Mutational analysis of an antibody Fv against a Dactylosporangium recombinase domain

The target was a resolvase/invertase-type recombinase catalytic domain-containing protein from Dactylosporangium, possibly a single domain of it. The site spanned a helical surface, a neighbouring strand and adjoining loops, and mixed acidic with hydrophobic side chains.

Target sequence: MDANLPPLRAVIYLRQMTHVAECAAHADRHGYDTVDTVHDPDGVLLQELLNRAMLGELDVIVTWDYAGLPHNTVPRVELVEQSR

Starting Fv: VH: QVQLLESGGKLVKPGGSLRLSCAASGFSFRSKAMIWIRQAPGKGLEWISYISRDSSTIIYADSLMGRFTISRDNAKNSLYLQMNSLRTEDTAVYYCARVLVTIKTRDETVDIVDHWGQGTLVTVSS VL: DIVMTQSPLSLPVTPGEPASISCRSSQSLLNSAGLNLLEWYLQKPGQSPQLLIYLASNRDSGVPDRFSGSGSGTDFTLKISRVEAEDAGVYYCMQTFQKPYTFGGGTKVEIK

Here is the predicted structure of the unmutated complex.
Amino acid sequence: MDANLPPLRAVIYLRQMTHVAECAAHADRHGYDTVDTVHDPDGVLLQELLNRAMLGELDVIVTWDYAGLPHNTVPRVELVEQSR
Amino acid sequence: QVQLLESGGKLVKPGGSLRLSCAASGFSFRSKAMIWIRQAPGKGLEWISYISRDSSTIIYADSLMGRFTISRDNAKNSLYLQMNSLRTEDTAVYYCARVLVTIKTRDETVDIVDHWGQGTLVTVSS
Amino acid sequence: DIVMTQSPLSLPVTPGEPASISCRSSQSLLNSAGLNLLEWYLQKPGQSPQLLIYLASNRDSGVPDRFSGSGSGTDFTLKISRVEAEDAGVYYCMQTFQKPYTFGGGTKVEIK
């Protein structure tokens, strides 16, 4: 990988914890700096997460299959289920 | 690949000191909490200590009586265990392990211990 | 400290047959979010422990589906639907509900 660039900062965002291990493995393979792993079953943390992304505090949101993330509000959203 | 490699285990005399190291690779070490666990020969597993990713939270098993110090150097992707005043009962294989810490709303966390190192043998004997 | 009690201590199994291992905790491992903070490990001969199951019932990445975990609160079970030779070793449960993290005493699975 490109050693001259800092690692991308990722947040793992999960509505359910069922696949947290797969999301963690995905972040490990891509060399992401996972700054938080968030369990948000009620969706109450979603707006705060999106605000952090808009402020440039994270580069990637990693999730298993949650499709409710807006494609235009975060630089990158990665759905681990689909990328597999 | 996630790898954790302990080193520094050797034969030491009672009352002596020893520092163990754990070299991490294949993941963002600075974003993970870490623990030490030990296993005496023929015995079960005993958690020893925990350190948060920024070292702001450090916790020890009461059985250590203040003799061990956990530390980390995130720039070197390394975890350490300083062991002082060693006793024969400290003879064990020492493992480092990484902890995936998941934050729920407010202050609740969920800890998953998901990867272990290979272990390093410490023998305390006259 | 939370005491973790495993049974049986030793479990000889014929290849292809099921195996079942029990783990009981001295207090509930169920957190306020409805998650059971219990893990299962296999330590194969001469190796370090490896994670099989987290949160009582979720298989770690790459763990075969013949392994399943169940239970809640204080009573937990690990099942192997058809034991293979590579499954031999000592199985441990561990709680991460509170520190100190504590382990069950282990169940040695031997292939007959």
């Amino acid at each position: 990988m490109d050693a001259n660039l800092p690692p991308l900062r990722a947040v793992i965002y999960l509505r359910q914890m069922t696949h947290v291990a797969e999301c963690a493995a995905h972040a490990d393979r891509h060399g992401y700096d996972t700054v938080d792993t968030v369990h948000d079953p009620d969706g109450v943390l979603l707006q705060e997460l999106l605000n952090r992304a808009m402020l440039g505090e994270l580069d990637v949101i990693v999730t298993w299959d949650y499709a409710g993330l807006p494609h235009n509000t975060v630089p990158r959203v990665e759905l681990v289920e689909q990328s597999r | 690949q996630v790898q954790l490699l302990e080193s520094g285990g050797k034969l030491v005399k009672p009352g002596g000191s020893l520092r163990l190291s754990c070299a991490a690779s294949g993941f963002s070490f600075r974003s993970k909490a870490m623990i030490w666990i030990r296993q005496a020969p023929g015995k079960g597993l005993e958690w020893i200590s925990y350190i948060s990713r920024d070292s702001s939270t450090i916790i020890y098993a009461d059985s250590l009586m203040g003799r061990f110090t956990i530390s980390r150097d995130n720039a070197k992707n390394s975890l350490y265990l300083q062991m002082n005043s060693l006793r024969t009962e400290d003879t064990a294989v020492y493992y480092c392990a990484r902890v995936l810490v998941t934050i729920k709303t407010r202050d609740e966390t969920v800890d998953i211990v998901d990867h272990w190192g290979q272990g390093t043998l410490v023998t305390v004997s006259s | 400290d939370i005491v973790m009690t495993q049974s049986p201590l030793s479990l000889p199994v014929t290849p292809g047959e099921p195996a079942s291992i029990s783990c009981r905790s001295s207090q509930s491992l169920l957190n306020s979010a409805g998650l059971n903070l219990l893990e299962w490990y296999l330590q194969k001969p001469g190796q370090s422990p490896q994670l099989l199951i987290y949160l009582a019932s979720n298989r770690d990445s790459g763990v075969p589906d013949r392994f399943s975990g169940s239970g809640s609160g204080t009573d937990f079970t690990l099942k192997i639907s058809r034991v293979e030779a590579e499954d031999a070793g000592v199985y441990y449960c561990m709680q991460t509900f509170q520190k100190p993290y504590t382990f069950g005493g282990g169940t040695k699975v031997e292939i007959k």

All structures and binding effects were predicted by computation, and none was measured experimentally. Binder residues carry the prefix H: (heavy chain) or L: (light chain), and target residues have none. Numbering is sequential along each chain and follows no antibody scheme.

In the starting model, H:Arg30, H:Arg53 and H:Arg98 formed salt bridges with Asp33, Asp36 and Asp28, respectively. CDR-H3 lay along the target strand, and the light chain covered Met17, Val20 and Ala21. This design served as the first lead.

Trial 1. H:F27R/H:R30N, in CDR-H1, was predicted to be deleterious. H:Phe27 had only grazed Asp28, whereas H:Arg27 hydrogen-bonded to the Leu5 backbone and lay against Pro7 and Gly31. However, H:Asn30 could not keep the salt bridge to Asp33, and H:Ser28 moved its hydrogen bond from Asp33 to Asp28. The losses at Asp33 may have outweighed the gains, although the mutations were not separated.

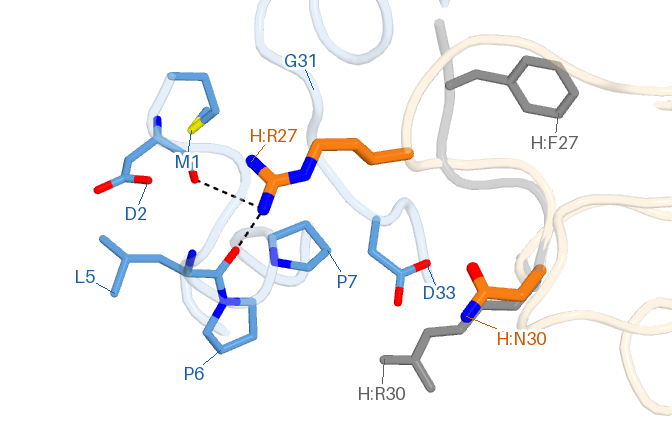
H:F27R/H:R30N near target Leu5, Pro7, Gly31 and Asp33, with the old binder laid onto the new pose, old side chains in gray, new ones in orange and target residues in blue. The close-ups each come from a single predicted structure, whose polar contacts are dashed; the text counts only contacts that most of the models share.

Trial 2. The predicted effect of H:T102F/H:T105I, in CDR-H3, was neutral. H:Phe102 kept the threonine's contacts with Met17, Thr37 and Val38, gave up His39, and reached the hydrophobic Ile12, Leu14 and Val20. Neither residue at H:105 engaged the target steadily. The contacts did not explain why the added packing brought no gain, and the pair was not retained.

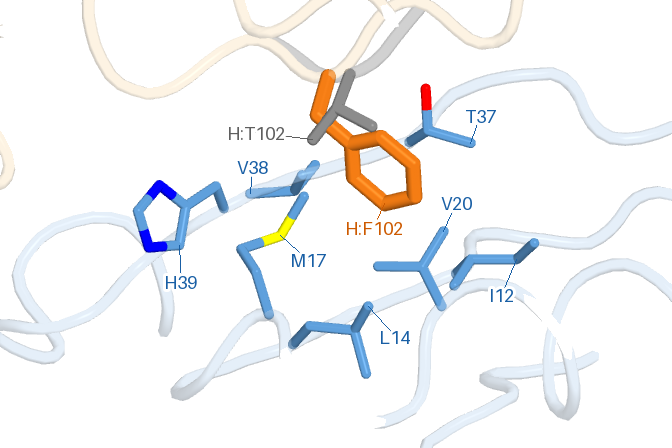
H:T102F among target Ile12, Leu14, Met17, Val20, Thr37, Val38 and His39.

Trial 3. H:R98L, at the base of CDR-H3, was predicted to be deleterious. Arginine had paired with Asp28, while the shorter, uncharged leucine made no lasting contact. H:Lys32 took up a salt bridge to Asp28, but H:Val2 left that residue and CDR-H1 lost hydrogen bonds to Asp33 and Thr34. The substitute bridge apparently did not compensate.

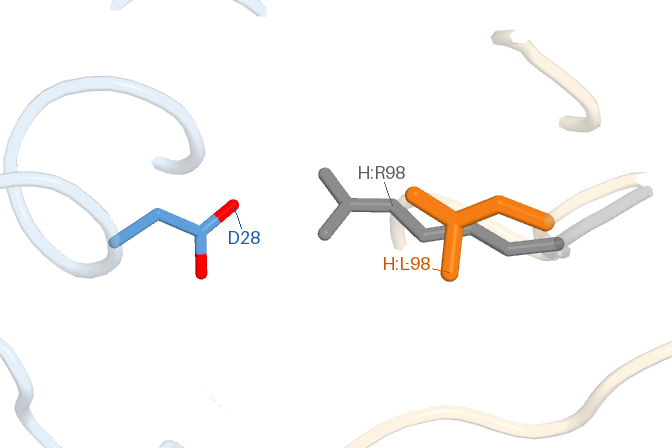
H:R98L beside target Asp28.

Trial 4. For H:S28N, in CDR-H1, the prediction was neutral. Asparagine lost the serine's hydrogen bond to Asp33 but rested against Tyr32 and Asp33, and H:Lys32 gained a salt bridge to Asp28. The serine's bond thus seemed replaceable. The current lead was unchanged.

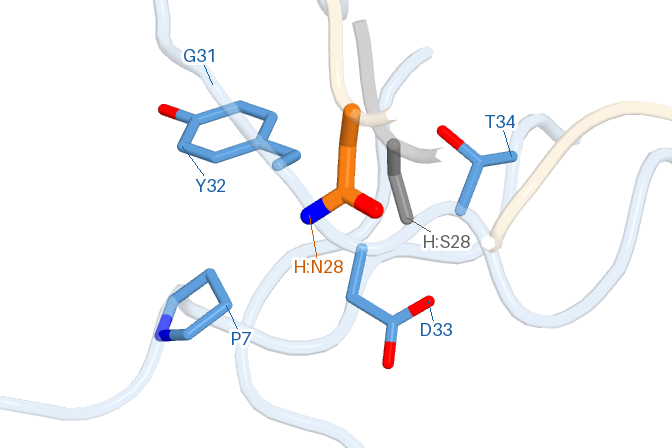
H:S28N with target Pro7, Gly31, Tyr32, Asp33 and Thr34.

Trial 5. Together, H:S28D/H:T102V had a deleterious predicted effect. H:Asp28 bonded to the Thr34 backbone but placed a negative charge beside Asp33, the serine's former partner. H:Val102 retained Met17, Thr37 and His39 but not Val38, and L:Leu35 lost contact with His39. Charge repulsion was a plausible cause, though neither mutation was tested alone.

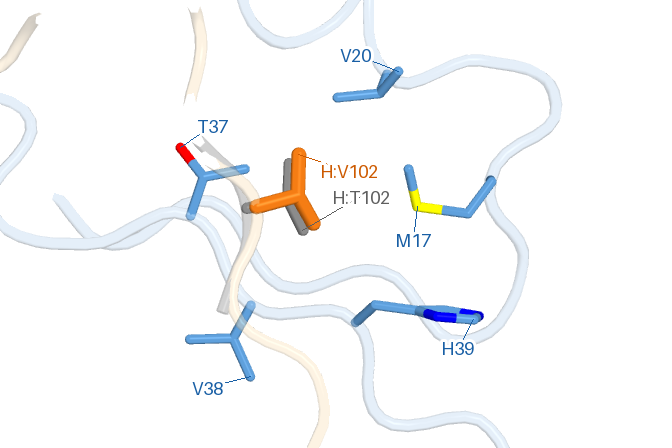
H:T102V with target Met17, Val20, Thr37, Val38 and His39.

Trial 6. H:I103L/L:L35F, in CDR-H3 and CDR-L1, was predicted to be deleterious. H:Leu103 preserved the backbone hydrogen bonds to Thr37 and His39, and L:Phe35 covered Met17 and His39 as leucine had. Only the contact of H:Thr102 with His39 disappeared, leaving the result largely unexplained.

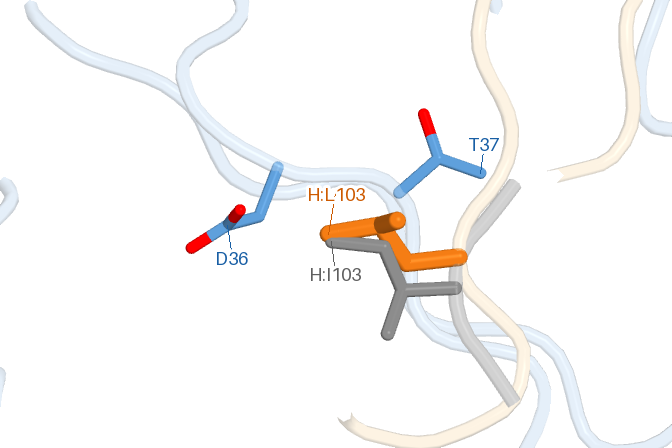
H:I103L beside target Asp36 and Thr37.

Trial 7. H:G26H, in CDR-H1, was computed to be neutral and was not kept. Like glycine, histidine only brushed Asp28, consistent with a position at the rim of the interface.

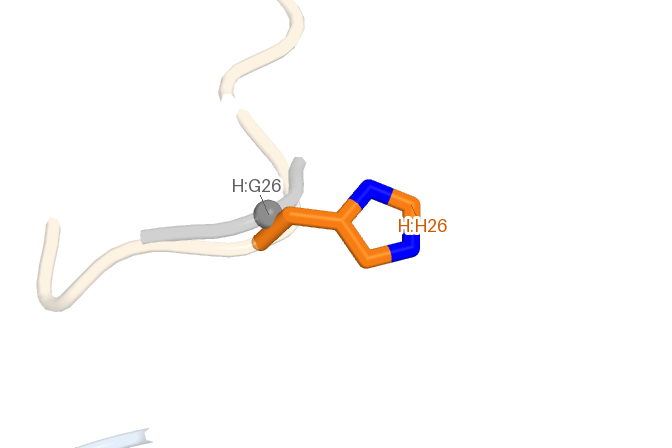
H:G26H, with no target residue close enough to be drawn.

Trial 8. With H:I103P, the prediction was deleterious. The isoleucine's backbone hydrogen bonds to Thr37 and His39 gave way to simple contact with Asp36. H:Thr102 also lost Met17 and His39, and H:Ser31 lost its bond to Thr34. Proline lacks an amide hydrogen and restricts the backbone, which probably prevented pairing with the target strand.

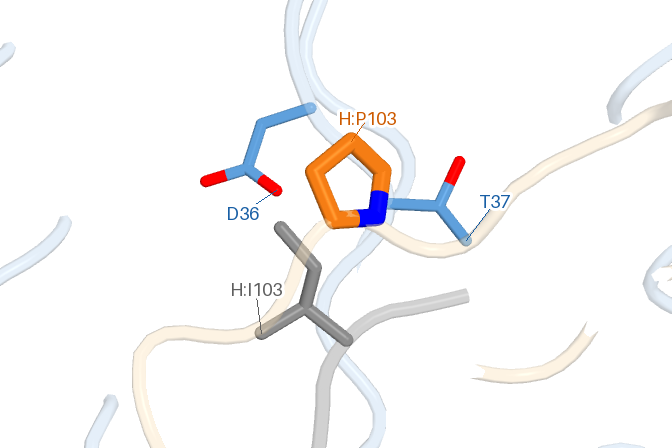
H:I103P beside target Asp36 and Thr37.

Trial 9. H:G26Y was predicted to be neutral and left the current lead in place. Even a large aromatic ring added nothing to the glycine's marginal contact with Asp28.

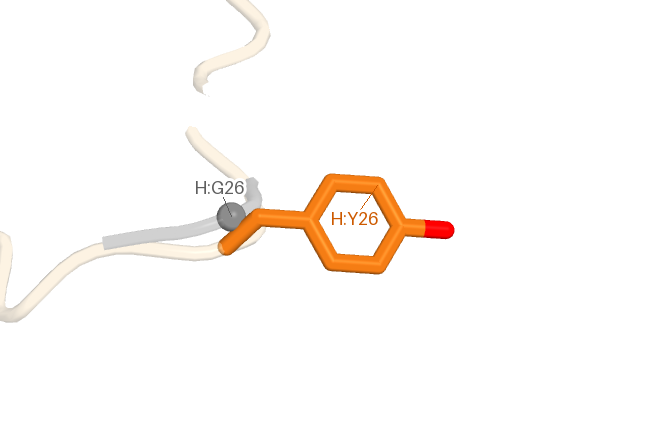
H:G26Y, with no target residue within drawing range.

Trial 10. H:S28V was predicted to be beneficial, and this variant became the current lead. Valine gave up the hydrogen bond to Asp33 but packed against Pro7, Tyr32 and Asp33. A small nonpolar side chain may have suited the proline and tyrosine rings better than serine did. Asparagine, which had been neutral, had not reached Pro7.

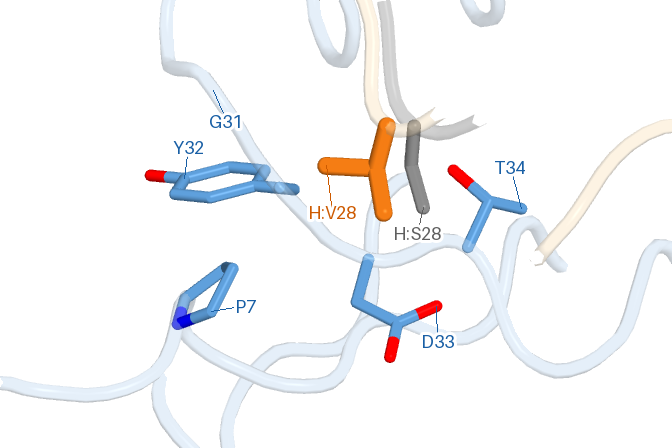
H:S28V with target Pro7, Gly31, Tyr32, Asp33 and Thr34.

Trial 11. H:G26H, now added to the current lead, again had a neutral predicted effect and was dropped. Contact with Asp28 remained faint. Elsewhere, H:Thr105 came to rest on Val44 and Leu45 without evident benefit.

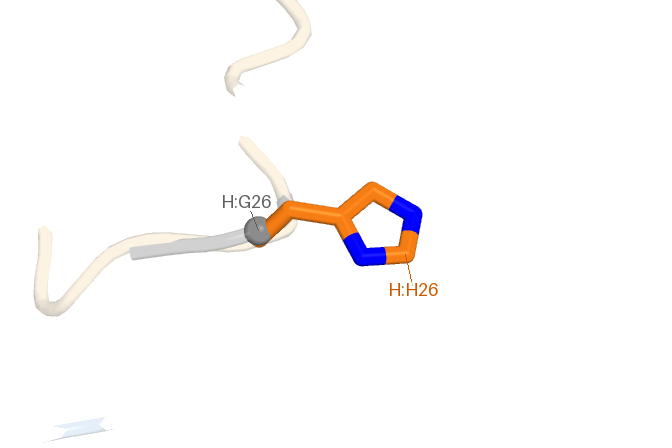
H:G26H, with no target residue near enough to appear.

Trial 12. H:V28T/H:R30S was predicted to be deleterious. H:Thr28 exchanged packing against Pro7 and Tyr32 for hydrogen bonds to the Gly31 and Tyr32 backbone. H:Ser30 lost the salt bridge to Asp33 and found no stable partner, while H:Arg53 switched from Asp36 to Asp33. Either the reduced nonpolar packing or the lost charge pairing could have been responsible.

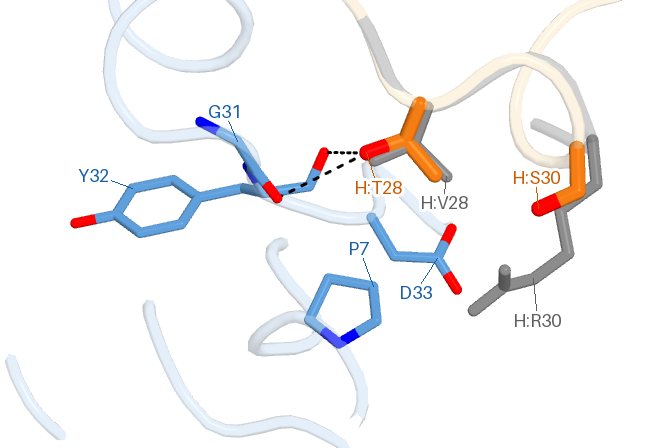
H:V28T/H:R30S with target Pro7, Gly31, Tyr32 and Asp33.

Trial 13. The CDR-L1 pair L:A33S/L:L37A had a beneficial predicted effect and was carried forward. L:Ala33 had scarcely reached His39, whereas serine, with its added hydroxyl, hydrogen-bonded to it and contacted Pro41. Position L:37 had no steady contact before or after. The pose also shifted: H:Lys32 bridged to Asp28, H:Val2 left it, and H:Val28 traded Pro7 and Asp33 for a backbone hydrogen bond to Asp28. The gain may have come from the bond to His39, the repositioning or both, and could not be assigned to either mutation.

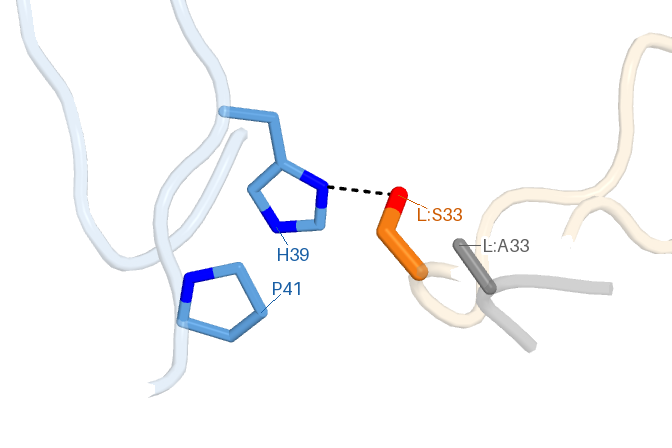
L:A33S beside target His39 and Pro41.

Trial 14. H:E108D/H:I112V, which shortened two CDR-H3 side chains, was predicted to be beneficial and entered the current lead. Neither acid at H:108 held a target contact, and H:Val112 lost the isoleucine's slight touch on Val20. The contacts did not account for the improvement.

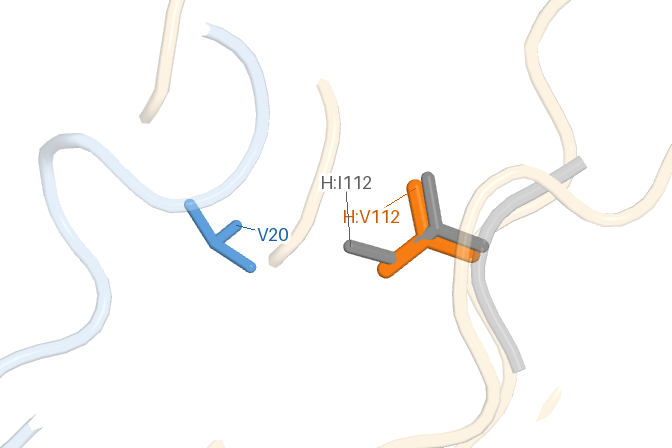
H:I112V near target Val20.

Trial 15. For H:V101I/H:I103T, the predicted effect was strongly deleterious. In the current lead, H:Val101 sat against Val20 and Thr37, and H:Ile103 against Met17 and His39. The variant could not be placed reliably on the target, so its contacts were unknown. Extra bulk at H:101 or a smaller, more polar residue at H:103 might have disturbed this packing.

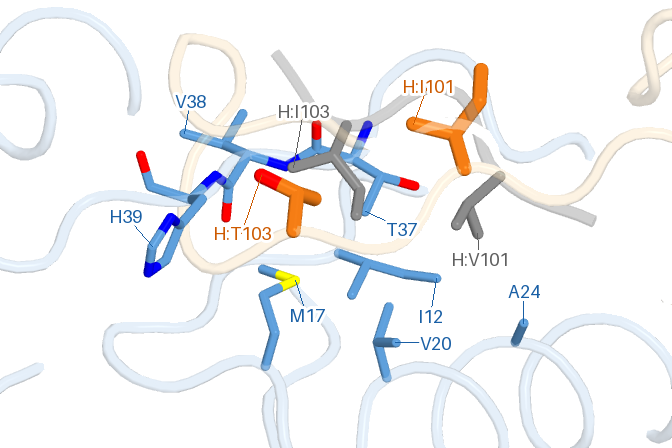
H:V101I/H:I103T laid onto the earlier design's pose, near target Met17, Val20, Thr37 and His39.

Trial 16. L:L35Y alone was predicted to be strongly deleterious. Tyrosine kept the leucine's contacts with Met17 and His39 and added a hydrogen bond to the Met17 backbone, but L:Ser33 lost its hold on His39 and Pro41. The larger ring may have displaced CDR-L1. A poor fit for aromatic residues would also agree with trial 6, where phenylalanine was part of a deleterious pair.

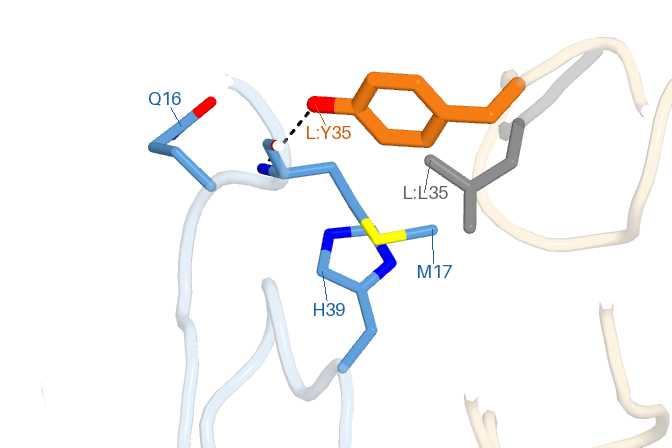
L:L35Y with target Gln16, Met17 and His39.

The best design overall was that of trial 14, carrying H:S28V/H:E108D/H:I112V and L:A33S/L:L37A. It was predicted to be far better than the starting Fv, and its interface was modelled with confidence.

Final Fv: VH: QVQLLESGGKLVKPGGSLRLSCAASGFVFRSKAMIWIRQAPGKGLEWISYISRDSSTIIYADSLMGRFTISRDNAKNSLYLQMNSLRTEDTAVYYCARVLVTIKTRDDTVDVVDHWGQGTLVTVSS VL: DIVMTQSPLSLPVTPGEPASISCRSSQSLLNSSGLNALEWYLQKPGQSPQLLIYLASNRDSGVPDRFSGSGSGTDFTLKISRVEAEDAGVYYCMQTFQKPYTFGGGTKVEIK

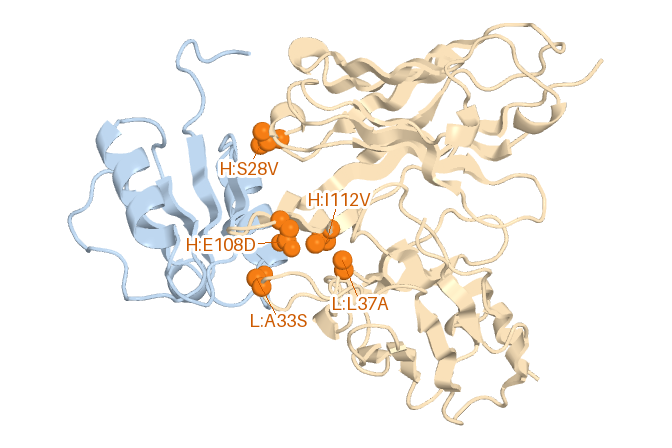
The final complex, with the target in pale blue, the binder in pale orange and the side chains that differ from the start as orange spheres.

Taken together, the predictions favored basic side chains facing the target's aspartates. In the final model, H:Lys32 and H:Arg98 paired with Asp28, H:Arg53 with Asp33 and H:Lys104 with Asp36, while H:Arg30 lay against Pro7 and Asp33. They also favored a CDR-H3 backbone able to pair with Thr37 and His39, a role held first by H:Ile103 and finally by H:Lys104. Hydrophobic side chains at H:100, H:101, H:103, L:35, L:54 and L:55 covered Met17, Val20, Ala21 and Ala24. Small, nonpolar valine was preferred at H:28, and serine at L:33 was favored in combination with alanine at L:37, as were the shorter residues at H:108 and H:112 together.

The predictions disfavored leucine in place of H:Arg98, proline at H:103 and tyrosine at L:35. Evidence from paired mutations, which was less certain, also argued against removing H:Arg30, placing an acid beside Asp33, or altering H:Val101 and H:Ile103. Larger side chains at H:26 offered no predicted gain.